User: The target is ribosomal silencing factor RsfS from Moorellales: MSDILDLAQVVAKAALDKKARDVVILKMDDVTIITDYFVLCTATNRTQAQAIAGNIEHEMKDRDLKVLSREGLREATWILLDYGSVVIHIFQEDMRRFYDLETLWGDATKIEVETELIDF
The starting nanobody, numbered sequentially along its chain, is: QVQLQESGGGLVQAGGSLRLSCAASGTISGILNMGWYRQAPGKERELVAGILLDGRLIYADSVKGRFTISRDNAKNTVYLQMNSLKPEDTAVYYCAVIYGNPSRPLPPDIYWGQGTQVTVSS

Modelled complex:
Amino acid sequence: MSDILDLAQVVAKAALDKKARDVVILKMDDVTIITDYFVLCTATNRTQAQAIAGNIEHEMKDRDLKVLSREGLREATWILLDYGSVVIHIFQEDMRRFYDLETLWGDATKIEVETELIDF
Amino acid sequence: QVQLQESGGGLVQAGGSLRLSCAASGTISGILNMGWYRQAPGKERELVAGILLDGRLIYADSVKGRFTISRDNAKNTVYLQMNSLKPEDTAVYYCAVIYGNPSRPLPPDIYWGQGTQVTVSS
């Protein structure tokens, strides 16, 4: 595991596997020193948001990566999974629109999500 | 820390109007997006309207053309003008604020008001 971007892509694809919408990777390393990438995605309801979070954690566990912190898992209007170099944001639709993280961090570069699976 | 105080709720007949206000106090320099959510009994809290930092306005489809959101930055107050009210608009209305420091590496917080009841009778 030699590339943090490849990890962000794995996360994004894990979200897509659970039918997440509006999946976006933001390159944060020019904006902050604490993390390299945000992965944003949208769920239609609480159950899907929790399923996306669970699938991401499963993929990360298979790579021997332990989540540093979890926020919002119960309410699931906005779930945060912090892995240090990659931070995942799972929103329900209304919160995605209102939070509008892409605009608030408009200086961050958007990275295109690859649609083919990548093993690493 | 930010505190939010809603006012303007009440009972109104269908077809009527109400104007909600939400005044923010505390460390207001971190206020970014402001808006309104509502929650009817037995339902999930839902976005009604928002005003984003860049000036864009967002509305739920169910309220477009009837509700108008506005913001007075000098008073750190957001308003919701609600016209042509329907019984389906009955809910507790919550002021919401996205709060953060753009130079901080962590995601912004969301703050909620205590809520104000709006009841629309037929």
């Amino acid at each position: 595991m030699s590339d943090i971007l490849d990890l962000a892509q794995v996360v994004a694809k894990a979200a897509l596997d659970k039918k997440a919408r509006d999946v976006v990777i933001l390159k944060m390393d020019d904006v902050t020193i604490i993390t390299d990438y945000f992965v944003l995605c949208t769920a239609t309801n609480r159950t899907q948001a929790q399923a996306i979070a669970g699938n991401i954690e499963h993929e990360m566990k298979d790579r021997d990566l332990k989540v540093l912190s979890r926020e919002g898992l119960r309410e699931a209007t906005w779930i945060l999974l912090d892995y240090g170099s990659v931070v995942i944001h799972i929103f329900q639709e209304d919160m995605r629109r209102f939070y509008d993280l892409e605009t608030l961090w408009g200086d961050a570069t958007k990275i295109e999500v690859e649609t083919e699976l990548i093993d690493f | 820390q930010v505190q939010l105080q809603e006012s303007g709720g009440g009972l109104v007949q269908a077809g009527g109007s109400l104007r909600l206000s939400c005044a923010a106090s505390g460390t207001i320099s971190g206020i970014l997006n402001m808006g309104w959510y509502r929650q009817a009994p037995g339902k999930e809290r839902e976005l009604v309207a928002g005003i984003l930092l860049d000036g864009r306005l967002i509305y739920a489809d169910s309220v477009k053309g009837r509700f108008t959101i506005s913001r007075d930055n000098a008073k750190n107050t957001v308003y919701l003008q609600m016209n042509s009210l329907k019984p389906e608009d009955t809910a507790v209305y919550y002021c919401a604020v996205i709060y953060g420091n753009p130079s901080r590496p962590l995601p912004p917080d969301i703050y909620w008001g205590q809520g104000t009841q709006v009841t629309v009778s037929s």

Model: All structures and binding changes here are computational predictions, not measurements.

User: What does L32Y+P107R do? Binder L32 in CDR1 touches target L104, and P107 in CDR3 rests on target W78, L80 and H89.

Model: It is predicted to boost binding greatly and becomes the working design. Y32 keeps L104 and hydrogen-bonds to the target's Y99 backbone. R107 lies along target W78 and L80, bonds to the W78 backbone and forms a salt bridge with E71. Both longer side chains add polar links while retaining packing, so either could contribute.

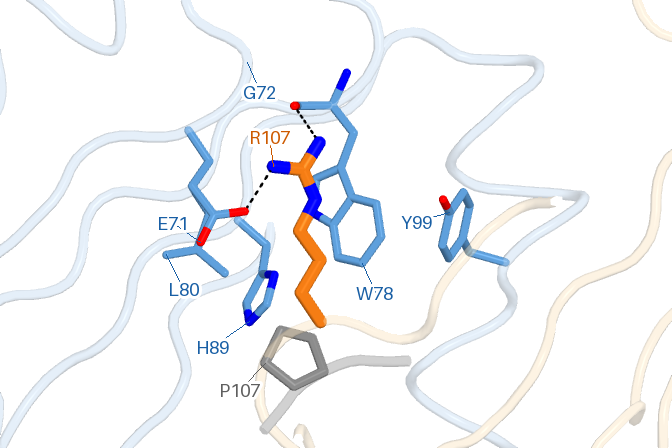
P107R, with the old side chain gray, the new one orange and target residues including E71, W78 and L80 blue. Dashes in these pictures mark polar contacts in a single prediction; the text follows the consensus of the predictions, so the two can differ.

User: And I98A+I110L? Both CDR3 isoleucines contact target F98 and Y99, and I110 also meets M95.

Model: The pair is computed to be strongly unfavorable and is dropped. The new residues keep those partners, but binder N33 loses its hydrogen bond to the target's Y99 backbone. Smaller alanine may leave this hydrophobic patch less well filled.

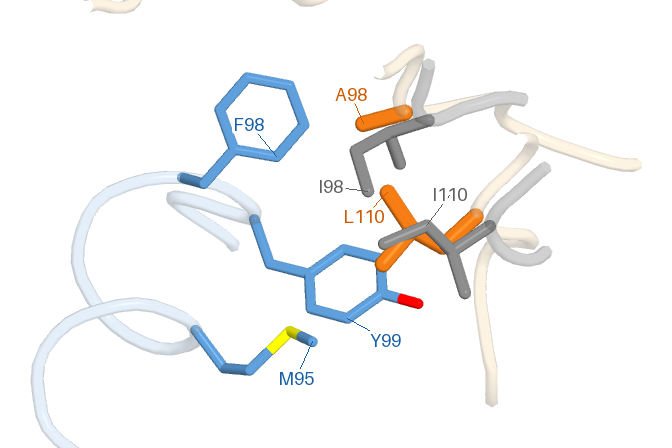
I98A+I110L beside target M95, F98 and Y99.

User: What about N33D+R104S+R107H? Binder N33 bonds to the backbone of target F98 and Y99, both arginines pair with target E71, and R107 also covers W78 and L80.

Model: Affinity is expected to fall sharply, and no reliable binding mode emerges. Aspartate lacks asparagine's side-chain hydrogen-bond donor, and two positive charges near E71 disappear, either of which might matter. The working design stays.

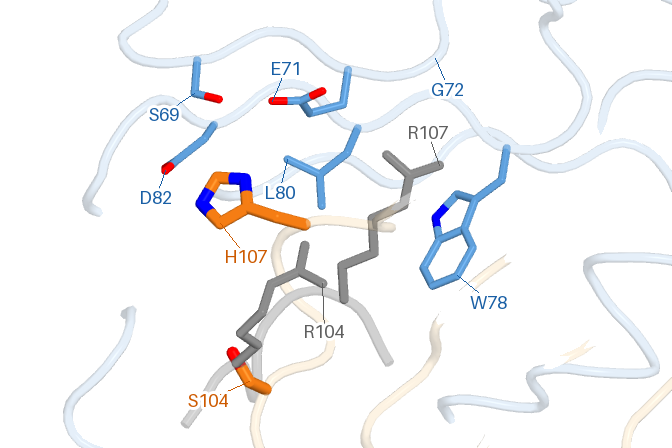
R104S and R107H near target E71, W78 and L80.

User: How does I98A+G100L+I110L fare? The isoleucines sit on the target's F98 and Y99 patch, while binder G100 has no lasting contact.

Model: This candidate is predicted to stabilize the complex and becomes the working design. A98 and L110 remain on the patch, and L100 reaches target L104 and W105. Since the other two mutations were computed to be unfavorable by themselves, G100L makes the difference, probably by burying more hydrophobic surface.

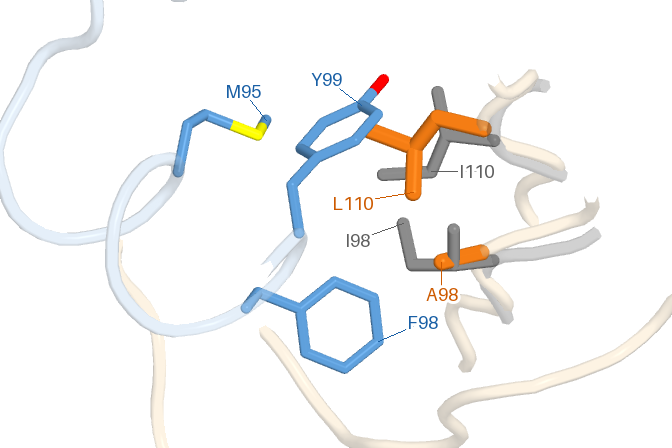
I98A and I110L against target M95, F98 and Y99.

User: What happens with D54T+P105F? Binder D54 in CDR2 touches target T103 and sits near the like-charged D100, while P105 contacts target I34 and W105.

Model: It is expected to reduce affinity and is set aside. T54 only grazes T103, binder R56 loses its hydrogen bond to that threonine, and F105 keeps I34 but misses W105. Those losses may outweigh any relief from charge repulsion.

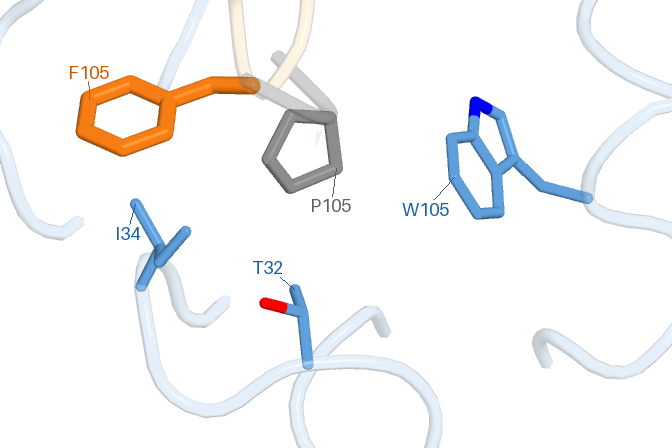
P105F near target T32, I34 and W105.

User: And L100I+R107Q? Binder L100 packs against target L104 and W105, and R107 against E71 and L80, with a salt bridge to E71.

Model: The complex is predicted to be greatly destabilized, so neither is kept. I100 retains only W105, and Q107 finds no consistent partner. Isoleucine's earlier branch and glutamine's shorter, polar side chain may both cover the target less well.

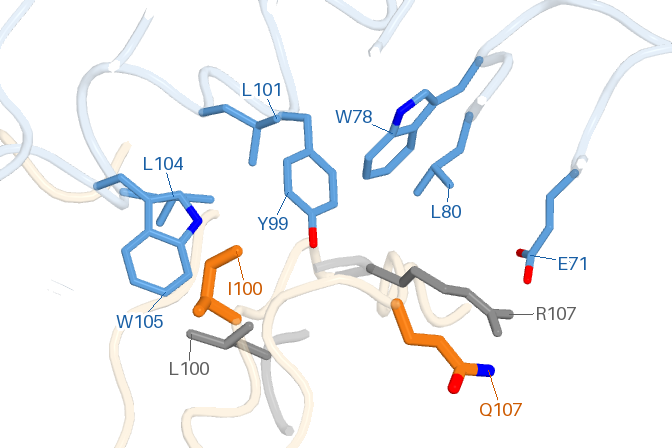
L100I+R107Q among target E71, W78, L80, L104 and W105.

User: What of G35K+L53N? Binder G35 hardly reaches target F98, and L53 lies against target T103 and L104.

Model: This is computed to be unfavorable, leaving the working design unchanged. K35 forms a salt bridge with target D100, but the nanobody shifts, N53 only brushes its old partners, and binder Y32 and N33 lose their bonds to the target backbone. The new charge pair seems not to repay that disruption.

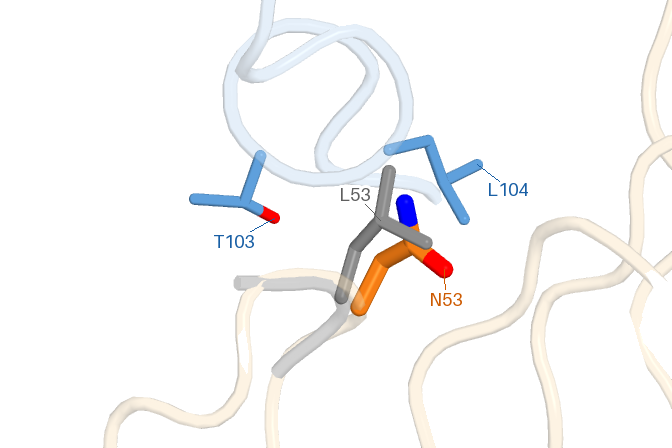
L53N near target T103 and L104, with the old binder overlaid on the new pose.

User: How about L53Y+L110K? Binder L53 touches target T103 and L104, while L110 sits against M95, F98 and Y99.

Model: It is predicted to diminish binding severely and is discarded. With no dependable pose, the cause is uncertain, but lysine would bring a charge into a hydrophobic patch, and tyrosine may crowd its site.

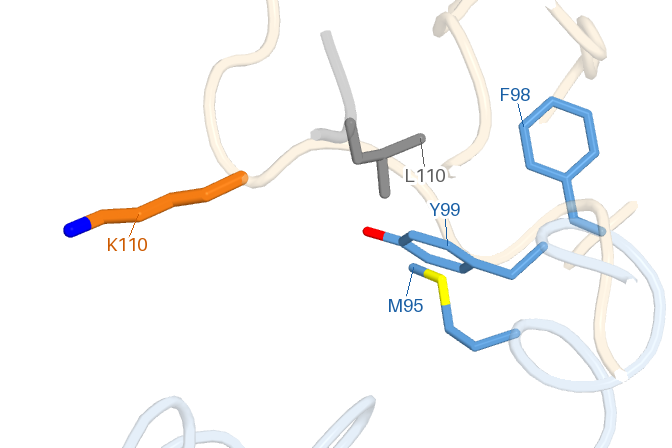
L110K beside target M95, F98 and Y99, with the variant overlaid on the earlier design's pose.

User: What does G50H+Y59D+L100H give? Binder G50 skims target F98, the Y59 backbone bonds to target R97, and L100 covers L104 and W105.

Model: A large drop in affinity is expected, with no well-defined complex, so the working design stands. Histidine may be too bulky at 50 or too polar at 100, though the three effects cannot be separated.

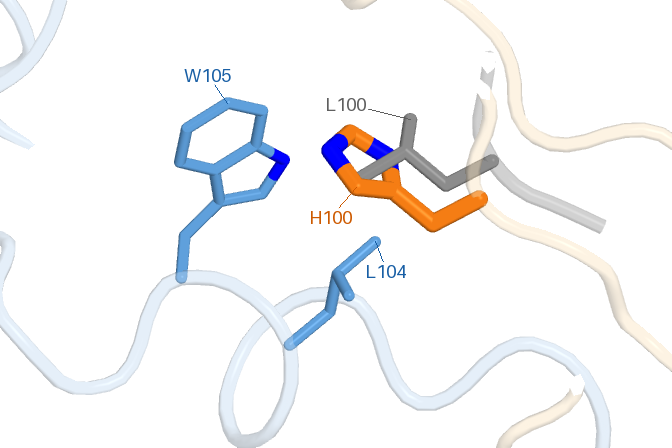
L100H next to target L104 and W105.

User: And Y32L+I58L+Y59H? Binder Y32 touches target L104 and bonds to the Y99 backbone, while I58 and the Y59 backbone engage target R97.

Model: These are computed to be highly unfavorable and are left behind. The binder cannot be placed with confidence. Leucine cannot supply the Y32 hydroxyl, but the starting design had a pose with L32, so the other mutations may share the blame.

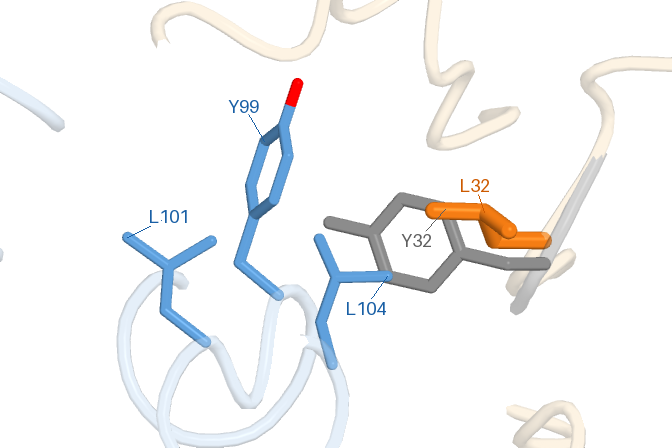
Y32L near target Y99, L101 and L104.

User: What about R107N+P108F? Binder R107 contacts target E71 and L80, and P108 nestles among W78, Y99 and L101.

Model: The pair is predicted to destabilize the complex markedly and is not retained. N107 scarcely reaches E71, and F108 keeps only W78. Asparagine is probably too short, and phenylalanine may not fit where compact proline does.

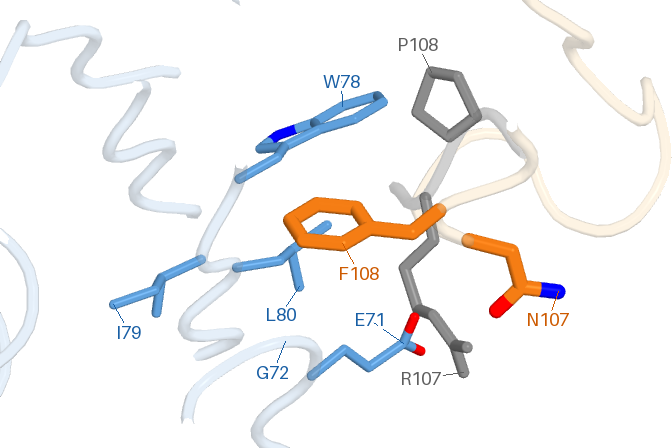
R107N+P108F near target E71, W78 and L80, with the old binder overlaid on the new pose.

User: How does M34N+P105I do? Binder M34 makes only glancing contact with target F98, while P105 touches target I34 and W105.

Model: It is expected to enhance affinity and becomes the working design. N34 stays marginal, while I105 keeps both partners and adds target T32. Nearby, binder L106 and R107 gain hydrogen bonds to target H89 and the W78 backbone. A better-seated CDR3 is a plausible reason, although neither mutation appears alone.

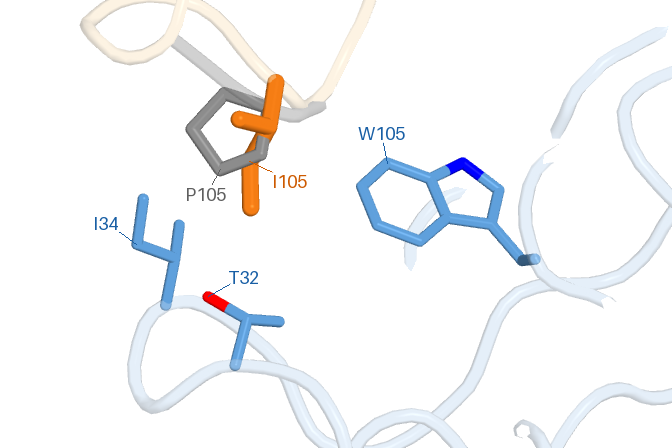
P105I against target T32, I34 and W105.

User: What happens with I58Y+R107G+P108M? Binder I58 touches target R97, R107 spans E71, W78 and L80, and P108 meets W78, Y99 and L101.

Model: Predicted binding is greatly diminished, and no trustworthy pose remains, so the candidate is dropped. Glycine removes all side-chain packing at 107, and losing proline beside it may loosen the loop.

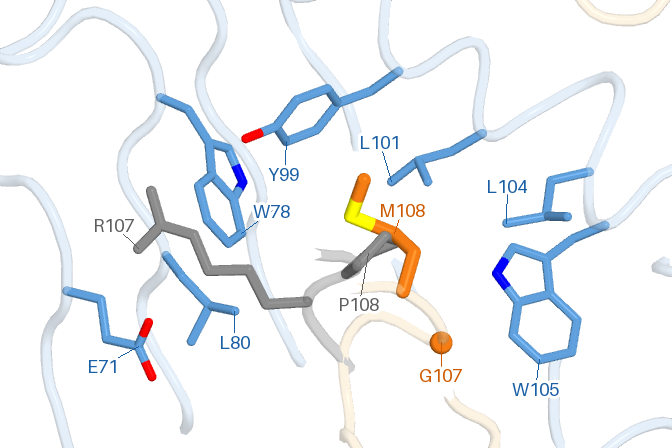
R107G and P108M near target E71, W78, L80, Y99 and L101.

User: And L52I+I105Y+P108G? Binder L52 rests on target D100, I105 on T32, I34 and W105, and P108 on W78, Y99 and L101.

Model: This set is computed to be very unfavorable, with the binding mode unresolved, and is not carried forward. A ring at 105 may fit poorly, as suspected for phenylalanine, and glycine gives up proline's packing and rigidity.

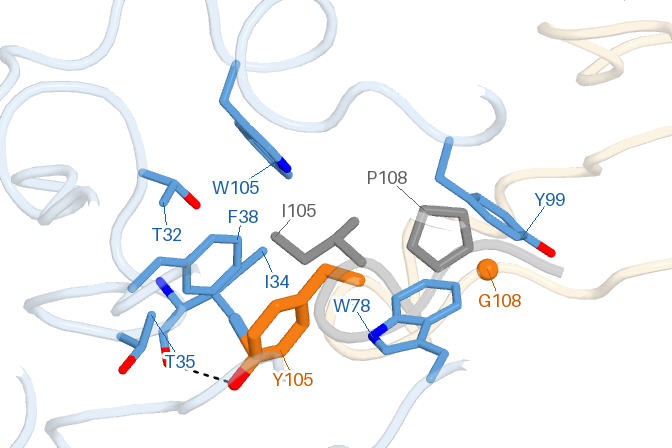
I105Y and P108G among target T32, I34, W78, Y99 and W105.

User: What of D54N+A98S? Binder D54 touches target T103 close to D100, and A98 contacts target Y99.

Model: These are expected to reduce affinity substantially, so the working design holds. The nanobody moves, leaving N54 faintly touching target S85 and S98 faintly touching target I34. Binder R56, L100 and L106 all lose interactions. The contacts do not explain why such small changes shift the pose.

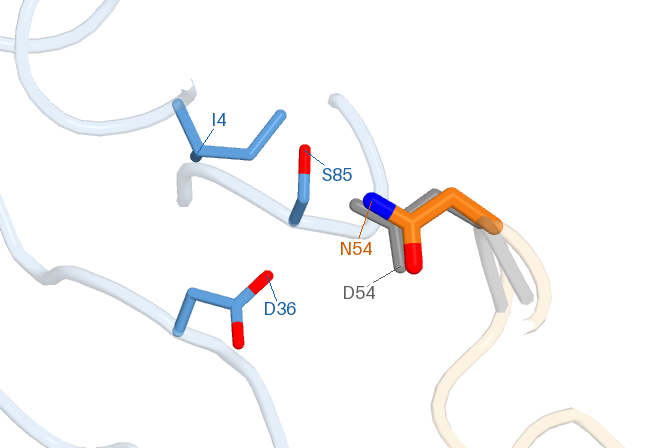
D54N with target I4, D36 and S85, the old binder overlaid on the new pose.

User: How about A96T+R107M? Binder A96 touches target F98, while R107 packs along E71, W78 and L80, with a salt bridge to E71 and a bond to the W78 backbone.

Model: Predicted binding is essentially unchanged, and the working design is retained. T96 still touches F98, and M107 keeps all three packing partners without either polar link. Unless T96 compensates, a long side chain at 107 seems to matter more than its charge.

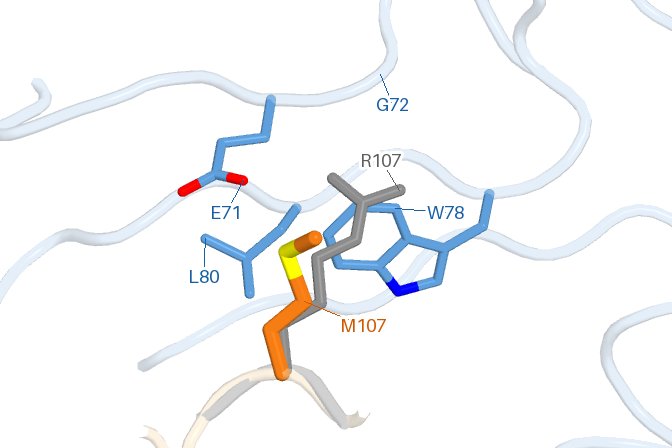
R107M beside target E71, W78 and L80.

User: Which design is best overall?

Model: It carries L32Y+M34N+I98A+G100L+P105I+P107R+I110L, has a confidently modelled interface, and is predicted to bind far better than the start: QVQLQESGGGLVQAGGSLRLSCAASGTISGIYNNGWYRQAPGKERELVAGILLDGRLIYADSVKGRFTISRDNAKNTVYLQMNSLKPEDTAVYYCAVAYLNPSRILRPDLYWGQGTQVTVSS

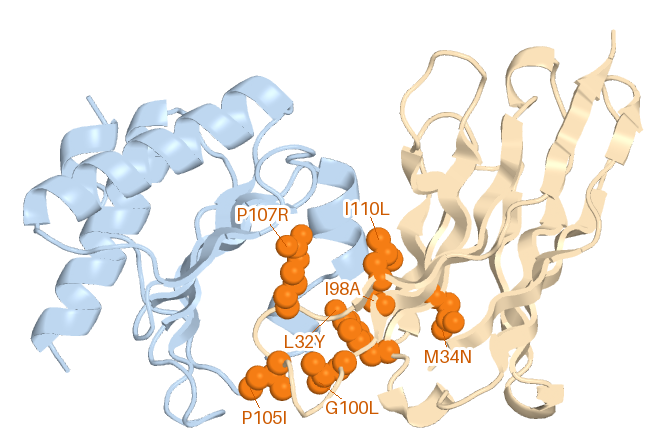
The final complex, with the target pale blue, the binder pale orange and side chains that differ from the start as orange spheres.

User: What does this target want from a binder?

Model: The predictions favor hydrophobic coverage of target M95, F98 and Y99, supplied by binder Y37, L47, A96, A98 and L110. Target L104 and W105 suit a leucine at binder 100, the one gain that is isolated. The preferred CDR3 also has branched, aliphatic I105 against target T32 and I34, L106 against I34, F38 and V87, a long arginine or methionine at 107 across E71, W78 and L80, and compact P108 between W78, Y99 and L101.

Around this core, the models favor hydrogen-bond donors at binder 32 and 33 for the target backbone, and R56 pairing with target D100.

Most mutations come in groups, so the warnings are tentative. The predictions argue against short or polar uncharged residues at binder 107, aromatic rings at 105, replacing P108, charge at 110, and removing D54 merely because it sits near another acid.